The target is molybdopterin synthase sulfur carrier subunit from Planctomycetaceae.

Target sequence: MNNTSTITIRLFATLREIVGQDQLTFLWHDGLTIAELKQTLLQTYPELEPQFKAIMMARNCSYCKEAQVLQPDDEIAFIPPVSGG

Starting binder sequence: SLHRQELDVEAAIYLLERGKTPREREWARRIRELARLARRGVTERVIRRAERVLREMRRYRGEIDPEHAPWIIEAMESYIRALRRRLRELLRQ

This is the structural model for those sequences.
């Protein structure tokens, strides 16, 4: 069976600017949660921490919680609060 | 600068393009086009088109994913305010 399944992370607005990419790919494993993805991102990009306090998250374009367990090939979008203007 | 509001609009388009209703997808198309035009130059005509989309979103809010609607509407409101600010700046020059 496939041992190299992945998760796609879509990054919008300020998150895209901090990371420098609009999309990242992570290896999937059984039991992977959104909370784990956020922690992994914070280890590489600490500037994300303030953004994550009020982040909107969508799994395959549907609302999800940090405890959501992910499946192979899921797409997770992180969307920060609307910028002031 | 419109840069931040343009980034928020990109996220709004993303959510609307993947919406379950034809109206969401139609709004995504219209917002994409008016944003493209605004990057070439902000005009009263472009702003009026954006305002029309926002009025429709408010009137037909029930056709927008309820988890996304507050965010999308706020992003459009912020974008329109920024467009009007930019146009006022251009007219003073």
């Amino acid at each position: 069976m496939n041992n190299t399944s992945t998760i796609t992370i879509r990054l919008f607005a300020t998150l895209r600017e901090i990371v420098g990419q609009d999309q990242l790919t992570f290896l999937w494993h059984d039991g992977l949660t959104i909370a784990e993805l956020k922690q992994t991102l914070l280890q590489t990009y600490p500037e994300l921490e303030p953004q994550f306090k009020a982040i909107m998250m969508a799994r395959n374009c549907s609302y999800c919680k940090e405890a959501q367990v992910l499946q192979p090939d899921d797409e997770i979008a992180f969307i920060p609060p609307v910028s002031g203007g | 600068s419109l840069h931040r509001q343009e980034l928020d609009v990109e996220a709004a388009i993303y959510l609307l393009e993947r919406g379950k209703t034809p109206r969401e997808r139609e709004w995504a198309r219209r917002i994409r086009e008016l944003a493209r035009l605004a990057r070439r130059g902000v005009t009263e005509r472009v702003i009026r088109r954006a305002e029309r989309v926002l009025r429709e979103m408010r009137r037909y809010r029930g056709e927008i994913d309820p988890e996304h609607a507050p965010w999308i509407i706020e992003a459009m409101e912020s974008y329109i305010r920024a467009l009007r600010r930019r146009l006022r700046e251009l007219l003073r020059q």

All structures and binding effects here are computed rather than measured, so they could be mistaken.

## Round 1

From what the model says, S78→V likely enhances binding. In the binder's fourth helix, S78 hydrogen-bonds to the backbone of target S83. Valine gives that up and rests against target V82 instead. A nonpolar contact is presumably worth more here than an exposed hydrogen bond competing with water. V78 becomes part of the baseline, the best design so far.

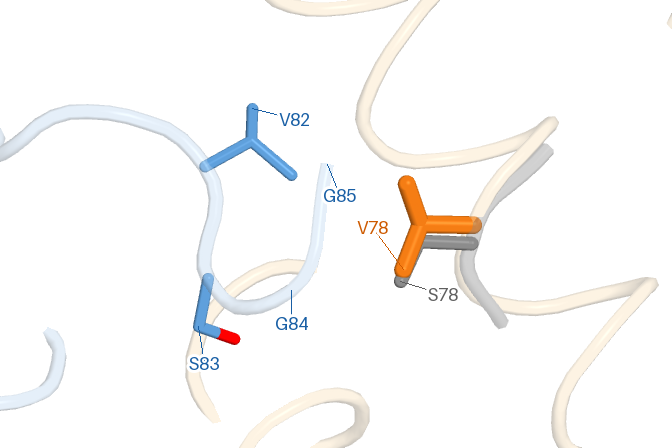
S78→V near target V82, S83, G84 and G85, with the old side chain gray, the new one orange and target residues blue. The close-ups each come from a single predicted structure, whose polar contacts are dashed; only those that persist from model to model count as bonds in the text.

## Round 2

Here L37→E + H68→F raises predicted binding by a lot. Binder position 37, in helix 2, has no steady target contact either way. In helix 4, H68 only grazes target M56, A58, C61 and Y63, whereas phenylalanine settles against all four plus S62. A greasier ring on this largely nonpolar patch is the probable cause, though it isn't tested alone. Both swaps carry forward.

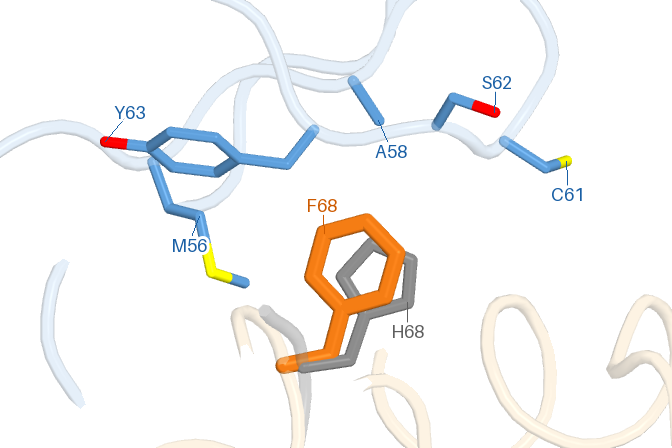
H68→F with target M56, A58, C61, S62 and Y63.

## Round 3

What R4→K + R18→L does, basically, is reduce expected binding. Both sit in binder helix 1. R4 has a hydrogen bond to target T14 and a salt bridge to target E17, which lysine trades for a contact with target S83. L18 still touches target C61 and removes a positive charge from beside target R10. That sounds helpful, but any benefit doesn't cover the pair's cost, so the baseline stays.

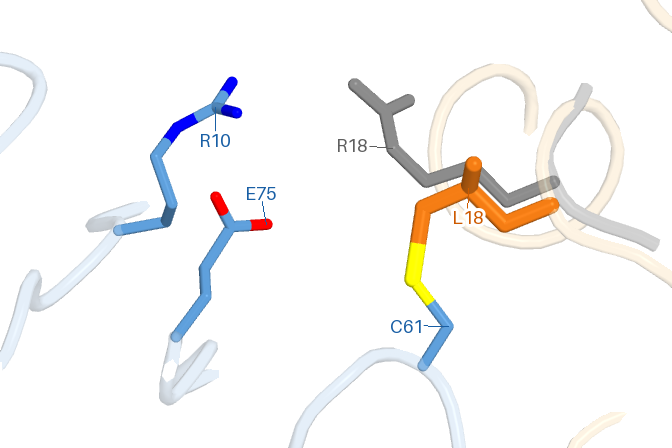
R18→L with target R10, C61 and E75.

## Round 4

Following L15→I + V78→R, the binder is predicted to hold the target much less tightly. I15, in helix 1, meets target I79 just as leucine does. R78 reaches target V82 and S83, while binder F68 loses target C61 and S62. A long, charged side chain may suit V82 poorly, or isoleucine's branching may disturb the fit. Neither swap is kept.

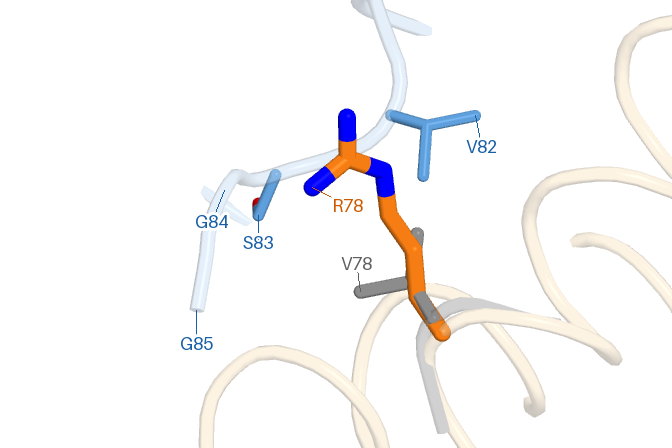
V78→R with target V82, S83, G84 and G85.

## Round 5

With Y14→R, the modelled interface is far worse than the baseline's. Y14, in binder helix 1, lies against target R10, F12, C61 and A77 and hydrogen-bonds to target E75. With arginine, the model can't place the binder reliably, so there are no new contacts to interpret. Losing a broad ring that fits this surface is a plausible explanation. Tyrosine stays.

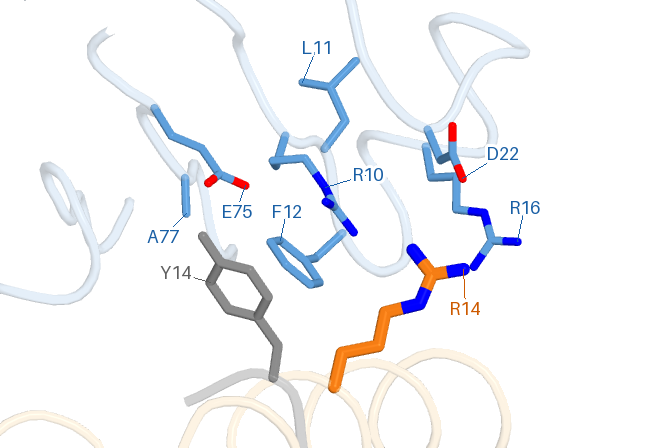
Y14→R with target residues including R10, F12, E75 and A77.

## Round 6

Going by the model, L7→F + Y14→E likely diminishes binding sharply. L7, in helix 1, normally contacts target A13 and E17, but this variant has no trustworthy docking arrangement. Glutamate might seem a partner for target R10, yet it removes the ring and brings negative charge toward target E75. The phenylalanine could contribute too, and both swaps are dropped.

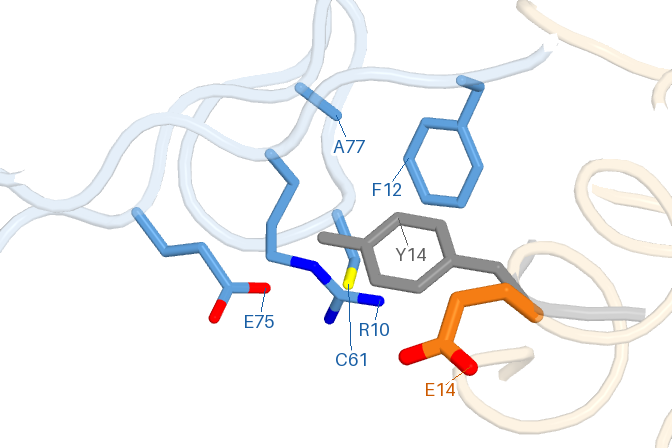
Y14→E laid onto the earlier design's pose, with target R10, F12, C61, E75 and A77.

## Round 7

Here W71→F keeps predicted binding about steady. W71, in binder helix 4, covers target M56, I79 and V82 and hydrogen-bonds to the backbone of target P80. Phenylalanine covers the same three residues without that bond. This suggests the nonpolar contact matters most, although a new bond from binder R85 to the backbone of target G85 may compensate. With no clear gain, W71 remains.

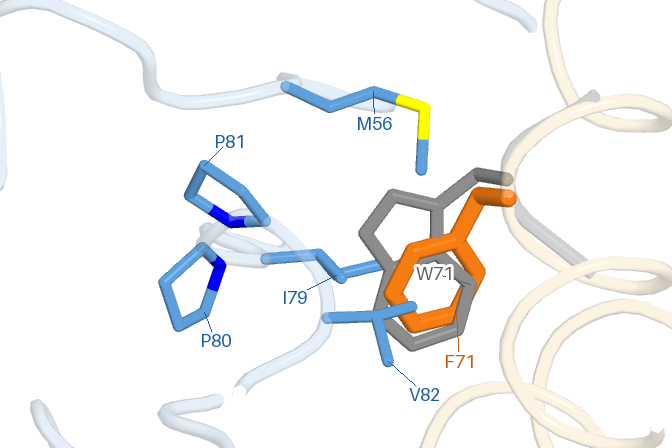
W71→F with target M56, I79, P80, P81 and V82.

## Round 8

What Y14→D does in the prediction is cut binding drastically. Again, no dependable pose emerges. Aspartate is short and charged, a poor substitute for a ring spread across target F12 and A77, and it is unlikely to pair with target E75 as the tyrosine hydroxyl does. Since both charge signs fare badly, the missing ring looks like the common problem. The baseline is unchanged.

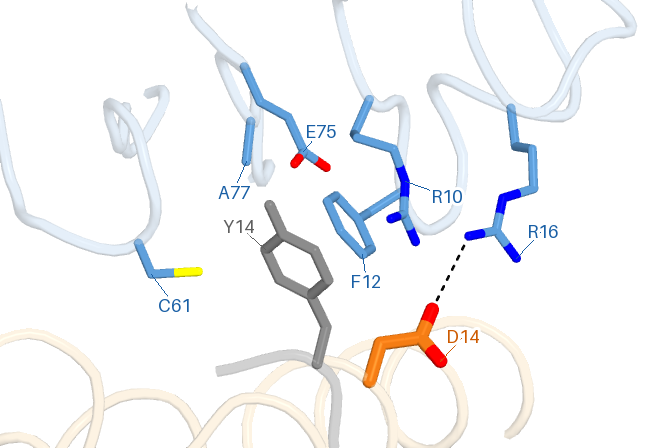
Y14→D with target residues including R10, F12, E75 and A77.

## Round 9

After L7→I + D8→F, expect the binder to grip less tightly. I7 keeps leucine's contacts with target A13 and E17. Next door in helix 1, D8 touches target V82 and hydrogen-bonds to both the backbone and side chain of target S83. F8 contacts target A13 and V82 but can form neither bond. That loss is the likelier culprit, though the swaps aren't separated. Both are discarded.

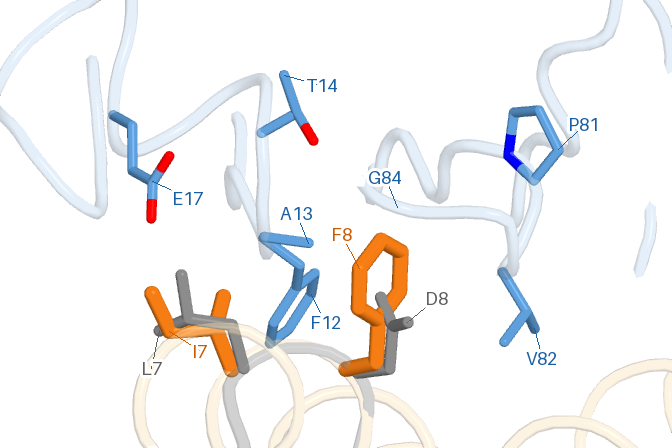
L7→I + D8→F with target residues including A13, E17 and V82.

## Round 10

The computed interface for A11→S + Y14→G falls far below the baseline's. The binder's A11, in helix 1, normally sits against target F12, as does Y14. Serine makes one of those positions polar, while glycine strips the other's side chain and tends to loosen a helix. The model finds no convincing pose, so these reasons are inferred from chemistry. Neither swap survives.

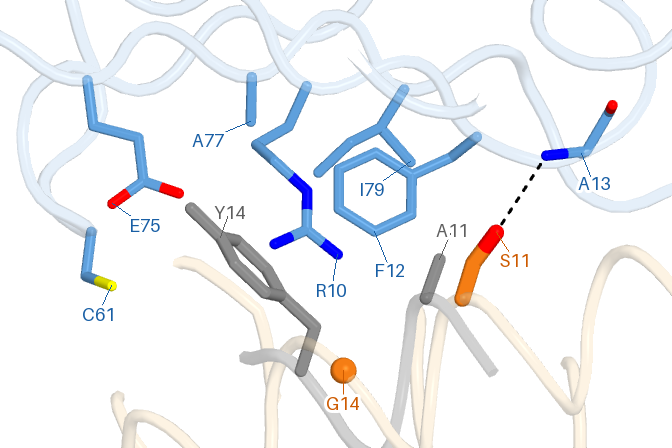
A11→S + Y14→G with target residues including R10, F12, E75 and A77.

## Round 11

According to the model, L7→Q + D65→W likely strengthens binding. Q7 keeps target A13 but lets go of target E17. D65, in the binder loop before helix 4, has no lasting target contact, whereas tryptophan lies on target A58, C61 and S62.

The neighbors adjust: binder F68 leaves target C61 and S62 and picks up target I79, and binder R18 gains a salt bridge to target E75. The added aromatic coverage seems the best explanation, but Q7 may share the credit. Both swaps join the baseline.

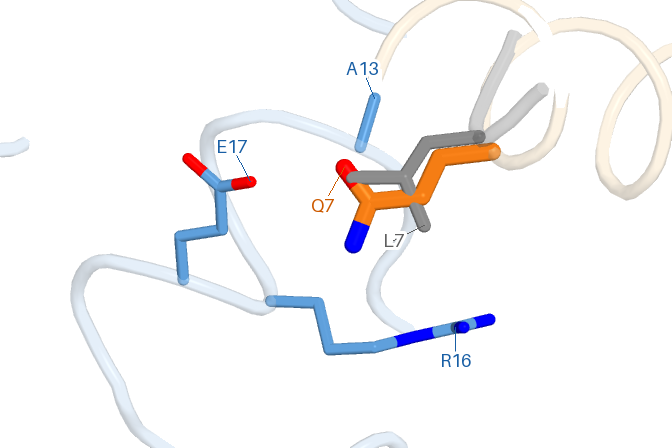
L7→Q with target A13, R16 and E17.

## Round 12

Here F68→H + W71→Y lowers predicted binding steeply. Histidine again only skims the patch around target M56 and Y63, and binder W65 loses all three of its target contacts. Y71 retains target M56, I79 and V82 but not the bond to target P80. Phenylalanine loses that bond with little effect in round 7, so I'd suspect H68, without clearing tyrosine's hydroxyl. The baseline holds.

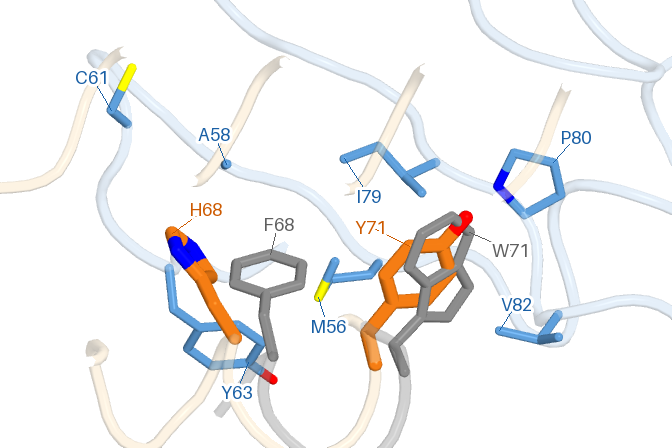
F68→H + W71→Y with target residues including M56, A58, Y63, I79 and V82.

## Round 13

Basically, E74→P + A75→V is expected to reduce binding heavily. Both are in binder helix 4, facing target V82. V75 makes firmer contact than alanine, but P74 hardly reaches it, and binder D8 and V78 lose it altogether. Proline may distort the helix, and the larger valine may crowd its neighbors. Neither is carried forward.

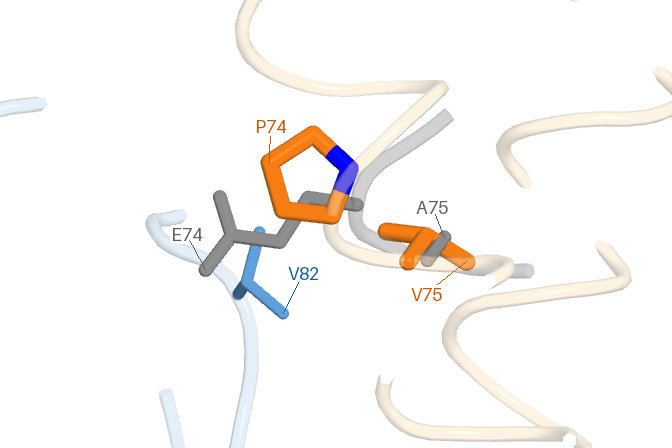
E74→P + A75→V with target V82.

## Round 14

Following R4→Y + Y14→W, the binder should bind less tightly, going by the prediction. In this baseline R4 only brushes target E17 and S83, while Y4 contacts both plus target A13 and T14. W14 keeps target R10, F12, E75 and A77 and adds A58, but the hydrogen bond to E75 goes, as does binder L15's contact with target I79. An aromatic at 14 appears to preserve docking, though the extra bulk may spoil the fit. Both swaps are left behind.

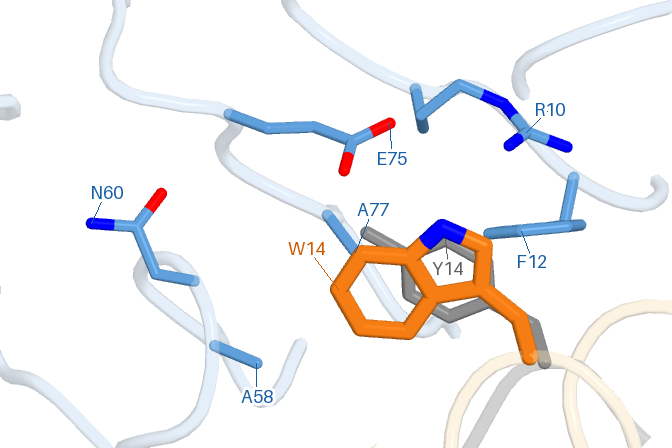
Y14→W with target R10, F12, A58, N60, E75 and A77.

## Round 15

For D8→S + E67→R, the predicted interface is much poorer than the baseline's. S8 loses aspartate's bond to the backbone of target S83 and only lightly touches target V82. R67, in helix 4, keeps glutamate's contact with target Y63 and adds a hydrogen bond, but binder W65 slips off target A58 and S62, and F68 off target I79. Either the lost bond or the disturbed rings could be responsible. The baseline stays.

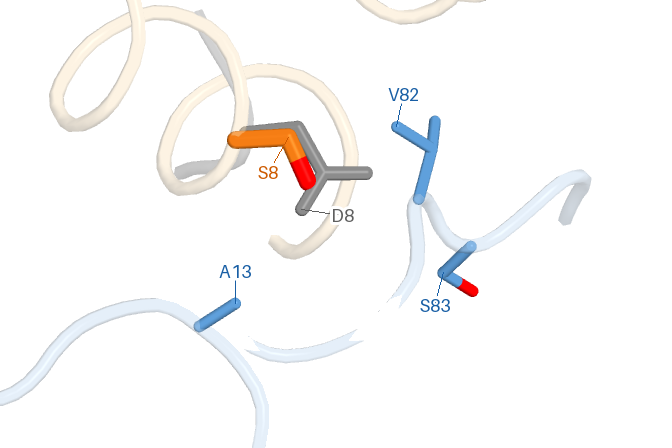
D8→S with target A13, V82 and S83.

## Round 16

From what the model says, E67→D + E74→N likely weakens binding greatly. Both swaps shorten a glutamate in binder helix 4. D67 still meets target Y63, but N74 scarcely reaches target V82. Binder W65 also loses target A58, and F68 loses target I79. The glutamates' length may matter for packing, though these modest changes don't fully explain so large a drop. Both glutamates remain.

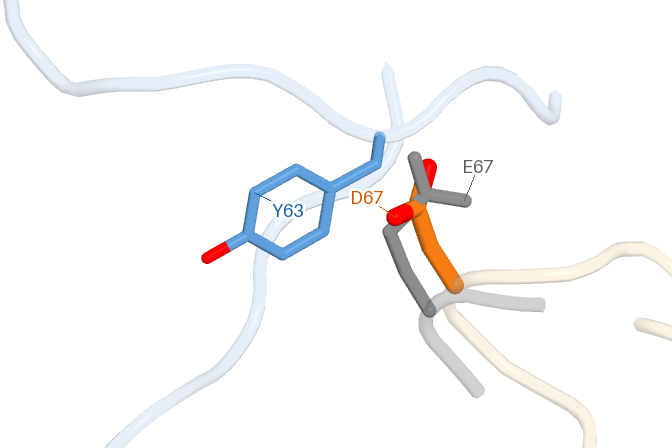
E67→D with target Y63.

## Round 17

Here L15→G lowers computed binding substantially. The binder's L15 rests on target I79, whereas glycine makes no stable contact, and binder F68 also loses target Y63. This single swap shows the model depends on position 15, probably for both nonpolar packing and helix stability. Leucine is retained.

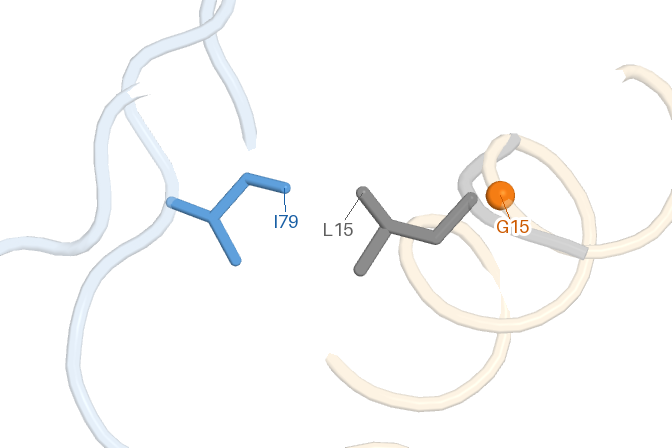
L15→G with target I79.

## What this target wants

The best design overall comes from round 11 and carries L7→Q + L37→E + D65→W + H68→F + S78→V. It is predicted to bind far better than the start, with a confidently modelled interface.

Final binder sequence: SLHRQEQDVEAAIYLLERGKTPREREWARRIRELAREARRGVTERVIRRAERVLREMRRYRGEIWPEFAPWIIEAMEVYIRALRRRLRELLRQ

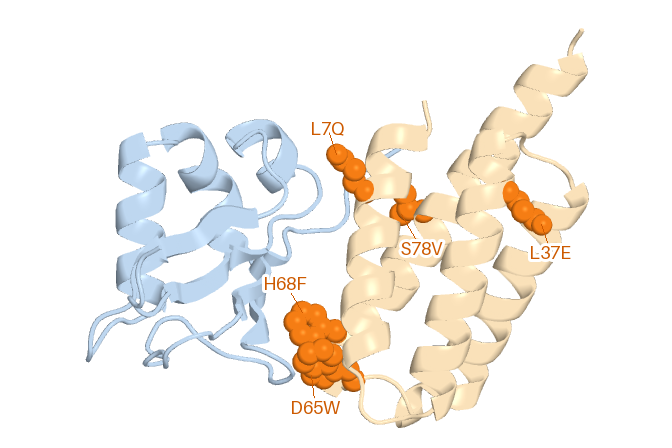
The final complex, with the target pale blue, the binder pale orange and side chains that differ from the start as orange spheres.

In binder helix 1, the predictions favor tyrosine at 14, with its ring on target R10, F12 and A77 and its hydroxyl bonded to target E75. They also favor leucine at 15 against target I79. Aspartate at 8, bonded to the backbone of target S83, and alanine at 11, against target F12, look worth keeping, though both are only changed in pairs.

Along helix 4 and the preceding loop, the predictions favor hydrophobic coverage. That means binder W65 on target A58, C61 and S62, F68 on target M56, A58, Y63 and I79, tryptophan or phenylalanine at 71 over target M56, I79 and V82, and V78 on target V82. The binder's glutamates at 67 and 74 seem useful for their reach to target Y63 and V82.

The predictions argue most clearly against charged residues at binder position 14 and glycine at 15. On paired evidence, they also discourage histidine at 68, proline at 74 and arginine at 78. Be wary of adding a contact that displaces others, since several variants gain one locally and still fare worse in the model.